# Tuning an antibody Fv against a DUF2267 protein

The starting design is an antibody Fv that sits across a mostly helical face of its target, a DUF2267 domain-containing protein from Hymenobacteraceae. CDR-H3 lies in the middle of the site, flanked by the other heavy loops and by CDR-L1 and CDR-L3.

Target: MIFENYLKDGKTWLHELCTYLGIDDEQKASRIFRAVLHAIRDRIQPGEAIHLGAQLPIIWKGIYFDGFSLHEPVRIRHEDEWLEFIRSKDSGADQADFPTLDHAYYAFQDVMSFLRDHISEGQYQQIAQALHSEITVPA

Starting design: VH: QITLKESGPTLVKPTQTLTLTCTFSGFSLDDDKIILSWIRQPPGKALEWLASIGEDDAKFNNPSLKSRLTVTKDTSKNQVVLTMTNMDPVDTATYYCARTSREDLRLIGFDVWGQGTLVTVSS VL: DIQMTQSPSSLSTSVGDRVTITCRASQGIYTAVAWYQQKPGKAPKLLIYAASNLQSGVASRFSGSGSGTDFTFTISSLQPEDVATYFCQQVNLSSNTFGQGTKLEIK

The two are predicted to dock like this:
Amino acid sequence: MIFENYLKDGKTWLHELCTYLGIDDEQKASRIFRAVLHAIRDRIQPGEAIHLGAQLPIIWKGIYFDGFSLHEPVRIRHEDEWLEFIRSKDSGADQADFPTLDHAYYAFQDVMSFLRDHISEGQYQQIAQALHSEITVPA
Amino acid sequence: QITLKESGPTLVKPTQTLTLTCTFSGFSLDDDKIILSWIRQPPGKALEWLASIGEDDAKFNNPSLKSRLTVTKDTSKNQVVLTMTNMDPVDTATYYCARTSREDLRLIGFDVWGQGTLVTVSS
Amino acid sequence: DIQMTQSPSSLSTSVGDRVTITCRASQGIYTAVAWYQQKPGKAPKLLIYAASNLQSGVASRFSGSGSGTDFTFTISSLQPEDVATYFCQQVNLSSNTFGQGTKLEIK
């Protein structure tokens, strides 16, 4: 009963994310979402990362926090470094979910648009502000 | 073979609500790679994106206009409908329906356009 | 919101000349830029997507380049039928911004 509801919530998010990404491969969409979430988590301040995690359905919260440890936020100074960082989080073979940096760019934009529509406006704006200085984020 | 056609009133009065319909053929909005959008162009001015709709309920509105805009679809009729409230003379423009698609994750830009319809807002 | 600042606003040159139009994004958008041609009374026509990819059916004299904030559109040898207004666009699922345009004329 309880586990089925958590799985349903996780699957609902994944299905909707596929629409934002414009792909029908849910396994690919799940790897993309994980990669972008882990990149955001490790780039922002740990307190902000914890607050973002609180907004996620239980299954995605577990995936988001998998492998998380307290550390200094990763330093990113340029957009291409950010996109490479996202690609570095890809669990797919040879980063094949992001063949080029512009694939990572669009995936990041689509995931941010998805988050904007699925987490609180205040939390989204805080994350967007934290990321804005070196990369474009959806308003 | 892919076509888009805008239809609706060409003259509206200030404060009225504008409703435009885009009728399309040659593709389906059940395709998760396809986004249909409304874009306007005031005479002699730049294009302005208004709203987009994709598969399921994925909808996107220009933030500067979002309180005035509603976009809906009727997949059984191959139609997308734009509703824009509280029209003003500054909203006089040619209104286009346009399609974008994806190459894998990447958006192509607006690769298919309707002919556009001029909507004049005056008393 | 991302602004796309396009230059020049107008350009008059001769048939056979190389034409260069630039676009600057207010923030880094990597390669998410499209270029359009628009003739009077017509809808825009997509020429270039993802900064440098030529759209199917578009003449090879058109090209684009750039990444980050600075983008260039080029006509290698201007033809009479190229008289039009040209626009850049920041391409995004939930936010799209167009440049003000460059009106291209022949001397």

All structures and binding outcomes here are computed predictions rather than measurements. Numbering is sequential along each chain shown, and binder residues are labeled heavy or light.

In CDR-H3, heavy L105 nestles against target L21, I32 and H103, while heavy R102, D104 and R106 form salt bridges with target D110, K28 and D102, respectively. CDR-H2 covers target T19 and Y20, and light Y30 rests in a patch around target L83 and Y105.

## The light-chain loops

The first mutant combines light I29T, L93F and S94G, and the model suggests that it greatly loosens binding. In the starting design, light I29 grazes target E79, Y105 and T136, light L93 leans on target Y20, and light S94 hydrogen-bonds to target S113 and R116. The mutant cannot be placed reliably, so there are no new contacts to inspect. Lost hydrogen bonds, extra bulk or altered loop shape could each contribute. The start remains the working design.

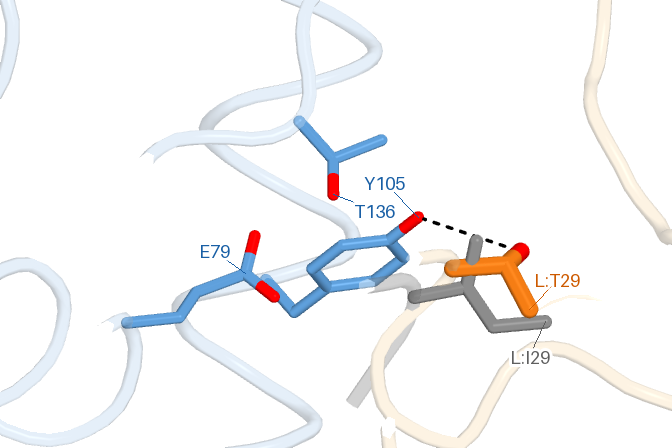
Light I29T, with the old side chain in gray, the new one in orange, and target E79, Y105 and T136 in blue. The close-ups each come from a single predicted structure, whose polar contacts are dashed; some don't hold up in repeat predictions, and the text doesn't count them.

The light Y30F substitution enhances predicted affinity. Phenylalanine keeps the contacts with target L83, L101, D102 and Y105, although those with target E79, including a backbone hydrogen bond, drop out here. Heavy D56 also loses its hydrogen bond to target T19. The ring seems sufficient for this partly hydrophobic patch, but the contacts do not explain the gain. This mutant becomes the working design.

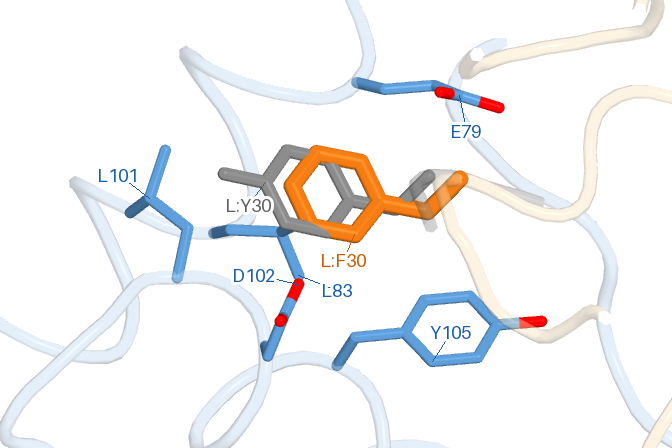
Light Y30F beside target E79, L83, L101, D102 and Y105.

## The heavy-chain loops and their neighbors

The mutant with heavy D32P, E55A and R106I is predicted to be a stronger binder than the working design. Heavy D32 has no stable contact by this stage, whereas proline lies against target G22, I23 and D24. Heavy position 55 only brushes target T19 either way. Heavy I106 stays against target D102, H103 and Y106 without the salt bridge, and heavy D104 gains a hydrogen bond to target H103. Removing a negative charge near target D24 plausibly helps, though no mutation is isolated. All three are carried forward.

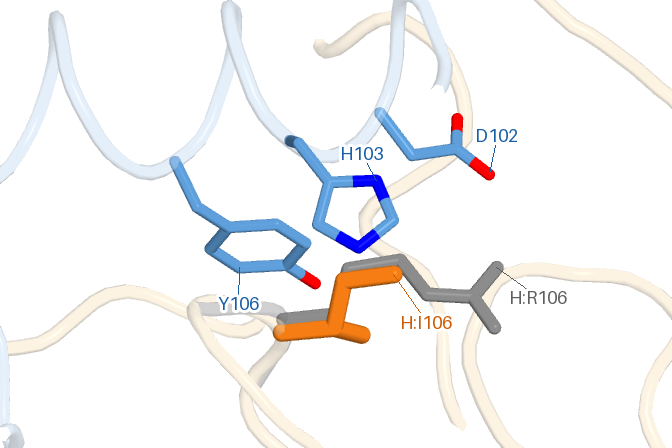
Heavy R106I beside target D102, H103 and Y106.

Checked in silico, heavy D56N and A58V with light L93I look like an upgrade. Heavy position 56 switches its hydrogen bond from target H15 to T19, and heavy V58 reaches target Y20 as well as the T19 that alanine touches. Light position 93 moves from target Y20 to D110, while heavy P32 loses touch with target G22. A neutral amide and a larger nonpolar side chain may fit this helix better, but the gain belongs to the set, which joins the working design.

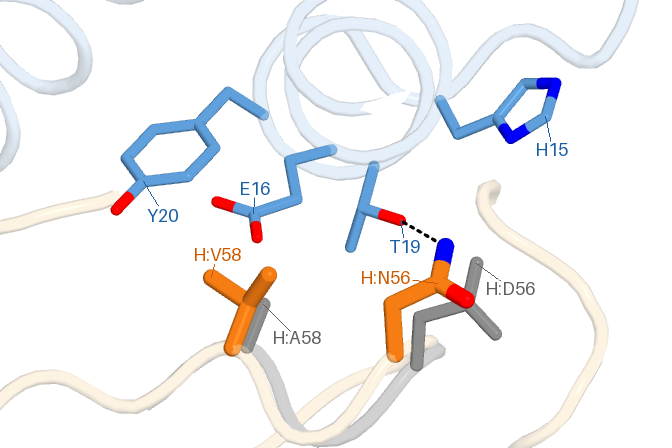
Heavy D56N and A58V beside target H15, E16, T19 and Y20.

Heavy F60W and L107W with light Q27T have no appreciable effect on predicted binding. Each tryptophan keeps its predecessor's partner, target Y20 for heavy position 60 and target Y106 for heavy position 107, so the bigger rings apparently find nothing new to cover. Light T27 retains only a glancing contact with target T136, and heavy D104 trades its side-chain contacts with target H103 for a backbone hydrogen bond. None is kept.

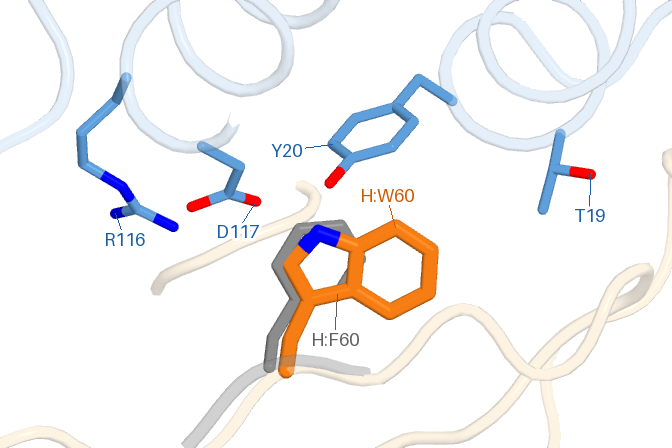
Heavy F60W beside target T19, Y20, R116 and D117.

The modeled complex suggests that reverting with heavy I106R leaves binding about the same. Arginine covers target D102, H103 and Y106 as isoleucine does and restores the salt bridge to target D102, while light N92 loses its hydrogen bond to target Q109. Either side chain seems adequate. That hints that the earlier gain owes more to heavy D32P or E55A, although the background has since changed. Isoleucine stays.

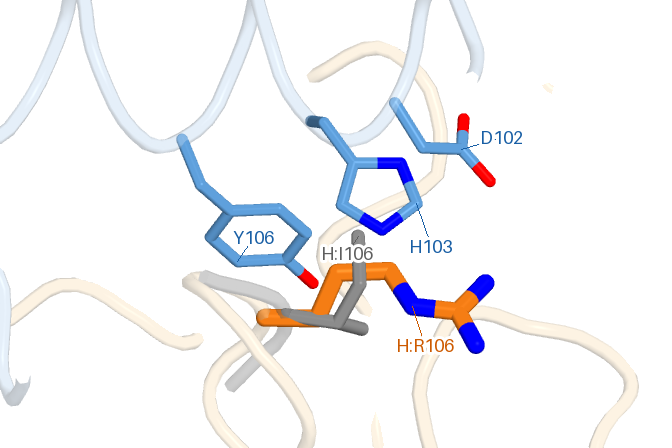
Heavy I106R beside target D102, H103 and Y106.

## CDR-L1 and the surrounding rim

Heavy N56G with light F30Y and S94A is neutral for predicted affinity. Light Y30 keeps the ring's contacts and adds a hydrogen bond to target D80. Meanwhile, heavy G56 gives up the bond to target T19, light A94 gives up the one to target S113, and light I93 leaves target D110. Gains and losses may cancel, or these bonds may be worth little in competition with water. The working design is unchanged.

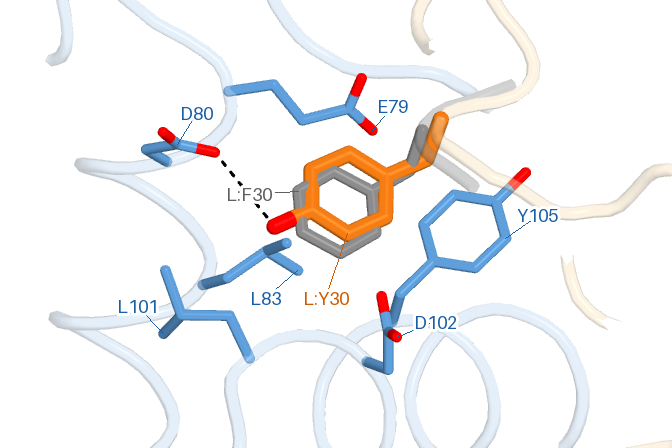
Light F30Y beside target E79, D80, L83, L101, D102 and Y105.

The mutant with heavy L107I and light A32G and N92S is essentially no different in modeled binding. Heavy I107 still rests on target Y106. Light G32 only skims that ring and target Y105, and light S92 loses the hydrogen bond to target Q109. Those two light-chain contacts appear dispensable in this combination, but the mutations are not adopted.

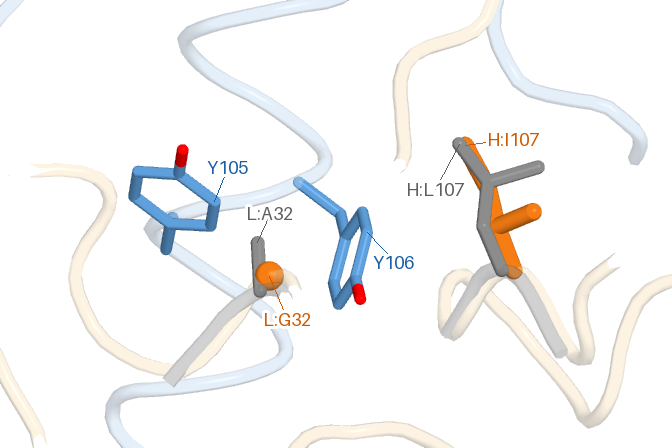
Light A32G and heavy L107I beside target Y105 and Y106.

In silico, heavy P32S and G54R with light F30R look like a wash. Light R30 still lies along target L83, L101 and Y105, and adds salt bridges to target E79, D80 and D102. Heavy S32 swaps proline's packing for a hydrogen bond to target D24 and contact with target G22, while heavy R54 settles against target T19, which glycine hardly reaches. However, heavy D104 loses target H103 and heavy R102 loses target G22. These losses, or the cost of stripping water from charged groups, may offset the new pairings. Nothing carries forward.

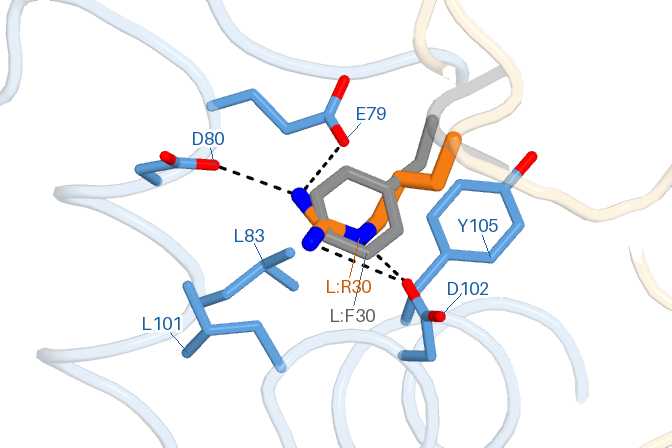
Light F30R beside target E79, D80, L83, L101, D102 and Y105.

Light G28H has no clear effect on computed binding. Both residues hydrogen-bond to target T136 through the backbone, which probably explains why adding a side chain matters little. Glycine stays.

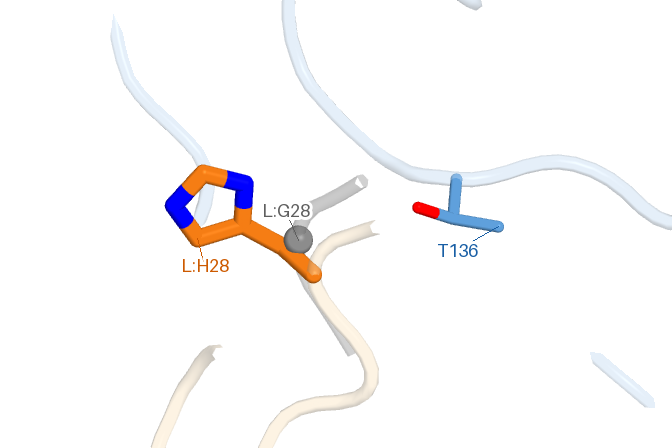
Light G28H beside target T136.

## CDR-H2, CDR-H3 and the adjoining light loops

The model suggests that heavy N56F and L107R with light S94T leave binding much as it is. Heavy F56 exchanges the hydrogen bond to target T19 for packing against target H15. Heavy R107 keeps target Y106 and adds a salt bridge to target D110, and light T94 bonds to target R116 instead of S113. Possibly offsetting this, heavy D31 approaches the like-charged target D24, and packing is lost between heavy R102 and target L21 and between heavy D104 and target H103. Light I29 also loses its backbone bond to target Y105. The working design stands.

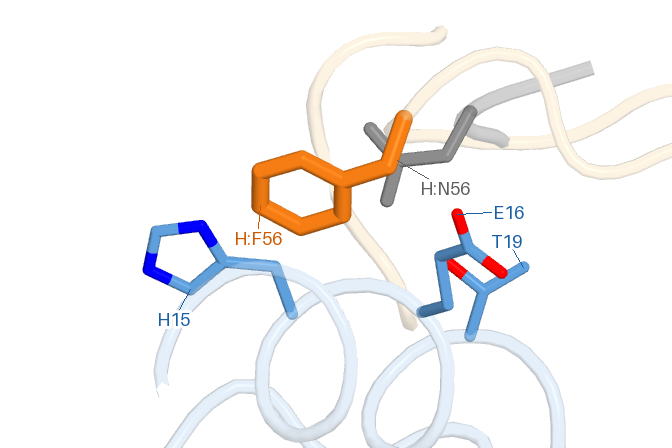
Heavy N56F beside target H15, E16 and T19.

Heavy R102N and I106W with light N92Y sharply reduce predicted affinity. In the working design, heavy R102 hydrogen-bonds to the backbone of target Y20 and L21 and pairs with target D110, a job that short, neutral asparagine is unlikely to manage. The new aromatics could also crowd target D102, H103 and Y106, or target Q109. With no trustworthy model of the bound mutant, the cause stays open, and the set is dropped.

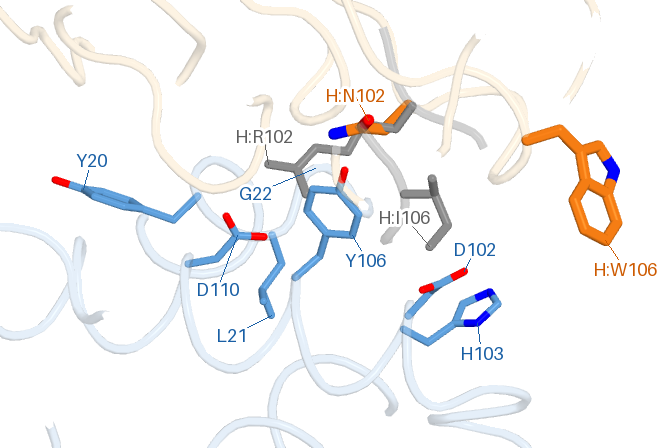
Heavy R102N and I106W laid onto the earlier design's pose, with target Y20, L21, G22, D102, H103, Y106 and D110.

The mutant with heavy N56S, V58W and L105E is predicted to be a far weaker binder. It too has no dependable placement. Glutamate would put a charge where heavy L105 meets the nonpolar target L21 and I32, which makes it a natural suspect. Still, the CDR-H2 mutations could disrupt the fit at target T19 and Y20. None is retained.

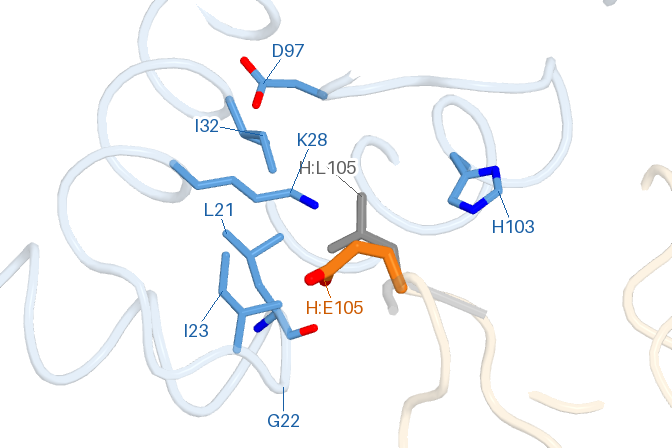
Heavy L105E laid onto the earlier design's pose, with target L21, G22, I23, K28, I32, D97 and H103.

Checked computationally, heavy D104G comes out about even. The salt bridge to target K28 and the contacts with target H103 disappear, leaving glycine just brushing target G22, while heavy V58 picks up target E16. The aspartate evidently adds little net benefit, perhaps because water serves its partners nearly as well. The working design keeps it.

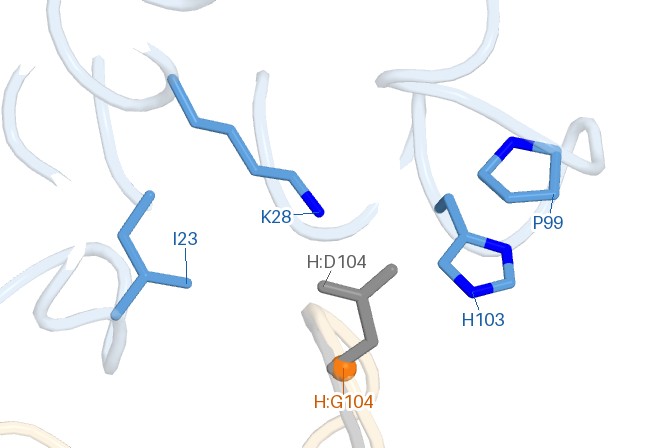
Heavy D104G beside target I23, K28, P99 and H103.

Heavy A55S and I106R with light F30Y make no real difference to predicted binding. Heavy S55 replaces packing against target T19 with hydrogen bonds, heavy R106 pairs with target D102, and light Y30 bonds to target D80. Elsewhere, heavy D104 and light N92 lose their hydrogen bonds to target H103 and Q109, respectively. Polar contacts seem to be traded without net gain, and the mutations are left out.

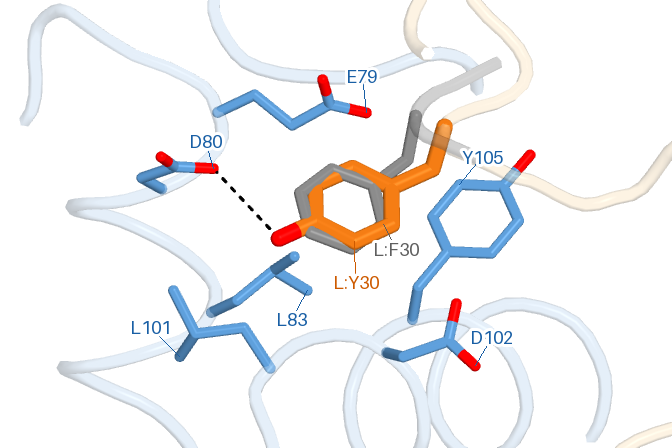
Light F30Y among target E79, D80, L83, L101, D102 and Y105.

## The whole interface

The best design overall carries heavy D32P, E55A, D56N, A58V and R106I with light Y30F and L93I. It is predicted to bind far better than the start, with a confidently modeled interface.

Final design: VH: QITLKESGPTLVKPTQTLTLTCTFSGFSLDDPKIILSWIRQPPGKALEWLASIGANDVKFNNPSLKSRLTVTKDTSKNQVVLTMTNMDPVDTATYYCARTSREDLILIGFDVWGQGTLVTVSS VL: DIQMTQSPSSLSTSVGDRVTITCRASQGIFTAVAWYQQKPGKAPKLLIYAASNLQSGVASRFSGSGSGTDFTFTISSLQPEDVATYFCQQVNISSNTFGQGTKLEIK

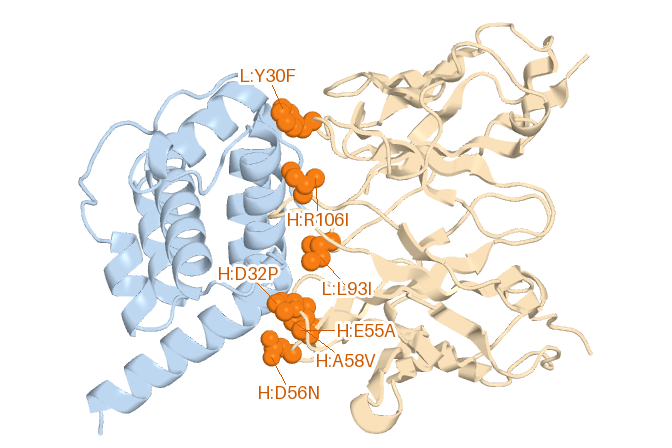
The final complex, with the target in pale blue, the binder in pale orange, and side chains that differ from the start as orange spheres.

The predictions favor a CDR-H3 with arginine at heavy position 102, reaching target D110 and the backbone of target Y20 and L21, and a hydrophobic residue at heavy position 105 against target L21 and I32. Both preferences are inferred from contacts and combined mutants. Heavy positions 106 and 107 cover target Y106 and accept either aliphatic side chains or arginine.

Around that core, they favor phenylalanine at light position 30 against target L83, L101 and Y105, although tyrosine and arginine hold level in combinations. Uncharged residues at heavy positions 32, 55 and 56 suit the stretch from target T19 to D24, with valine at heavy position 58 and an aromatic at heavy position 60 covering target Y20.

On this evidence, avoid combinations that shorten heavy R102, put a charge at heavy position 105, or bring bulky aromatics to heavy positions 58 and 106 or light positions 92 and 93. Extra salt bridges and hydrogen bonds around the rim bring no predicted gain in the mutants that add them, so the predictions favor preserving the core and its nonpolar fit first.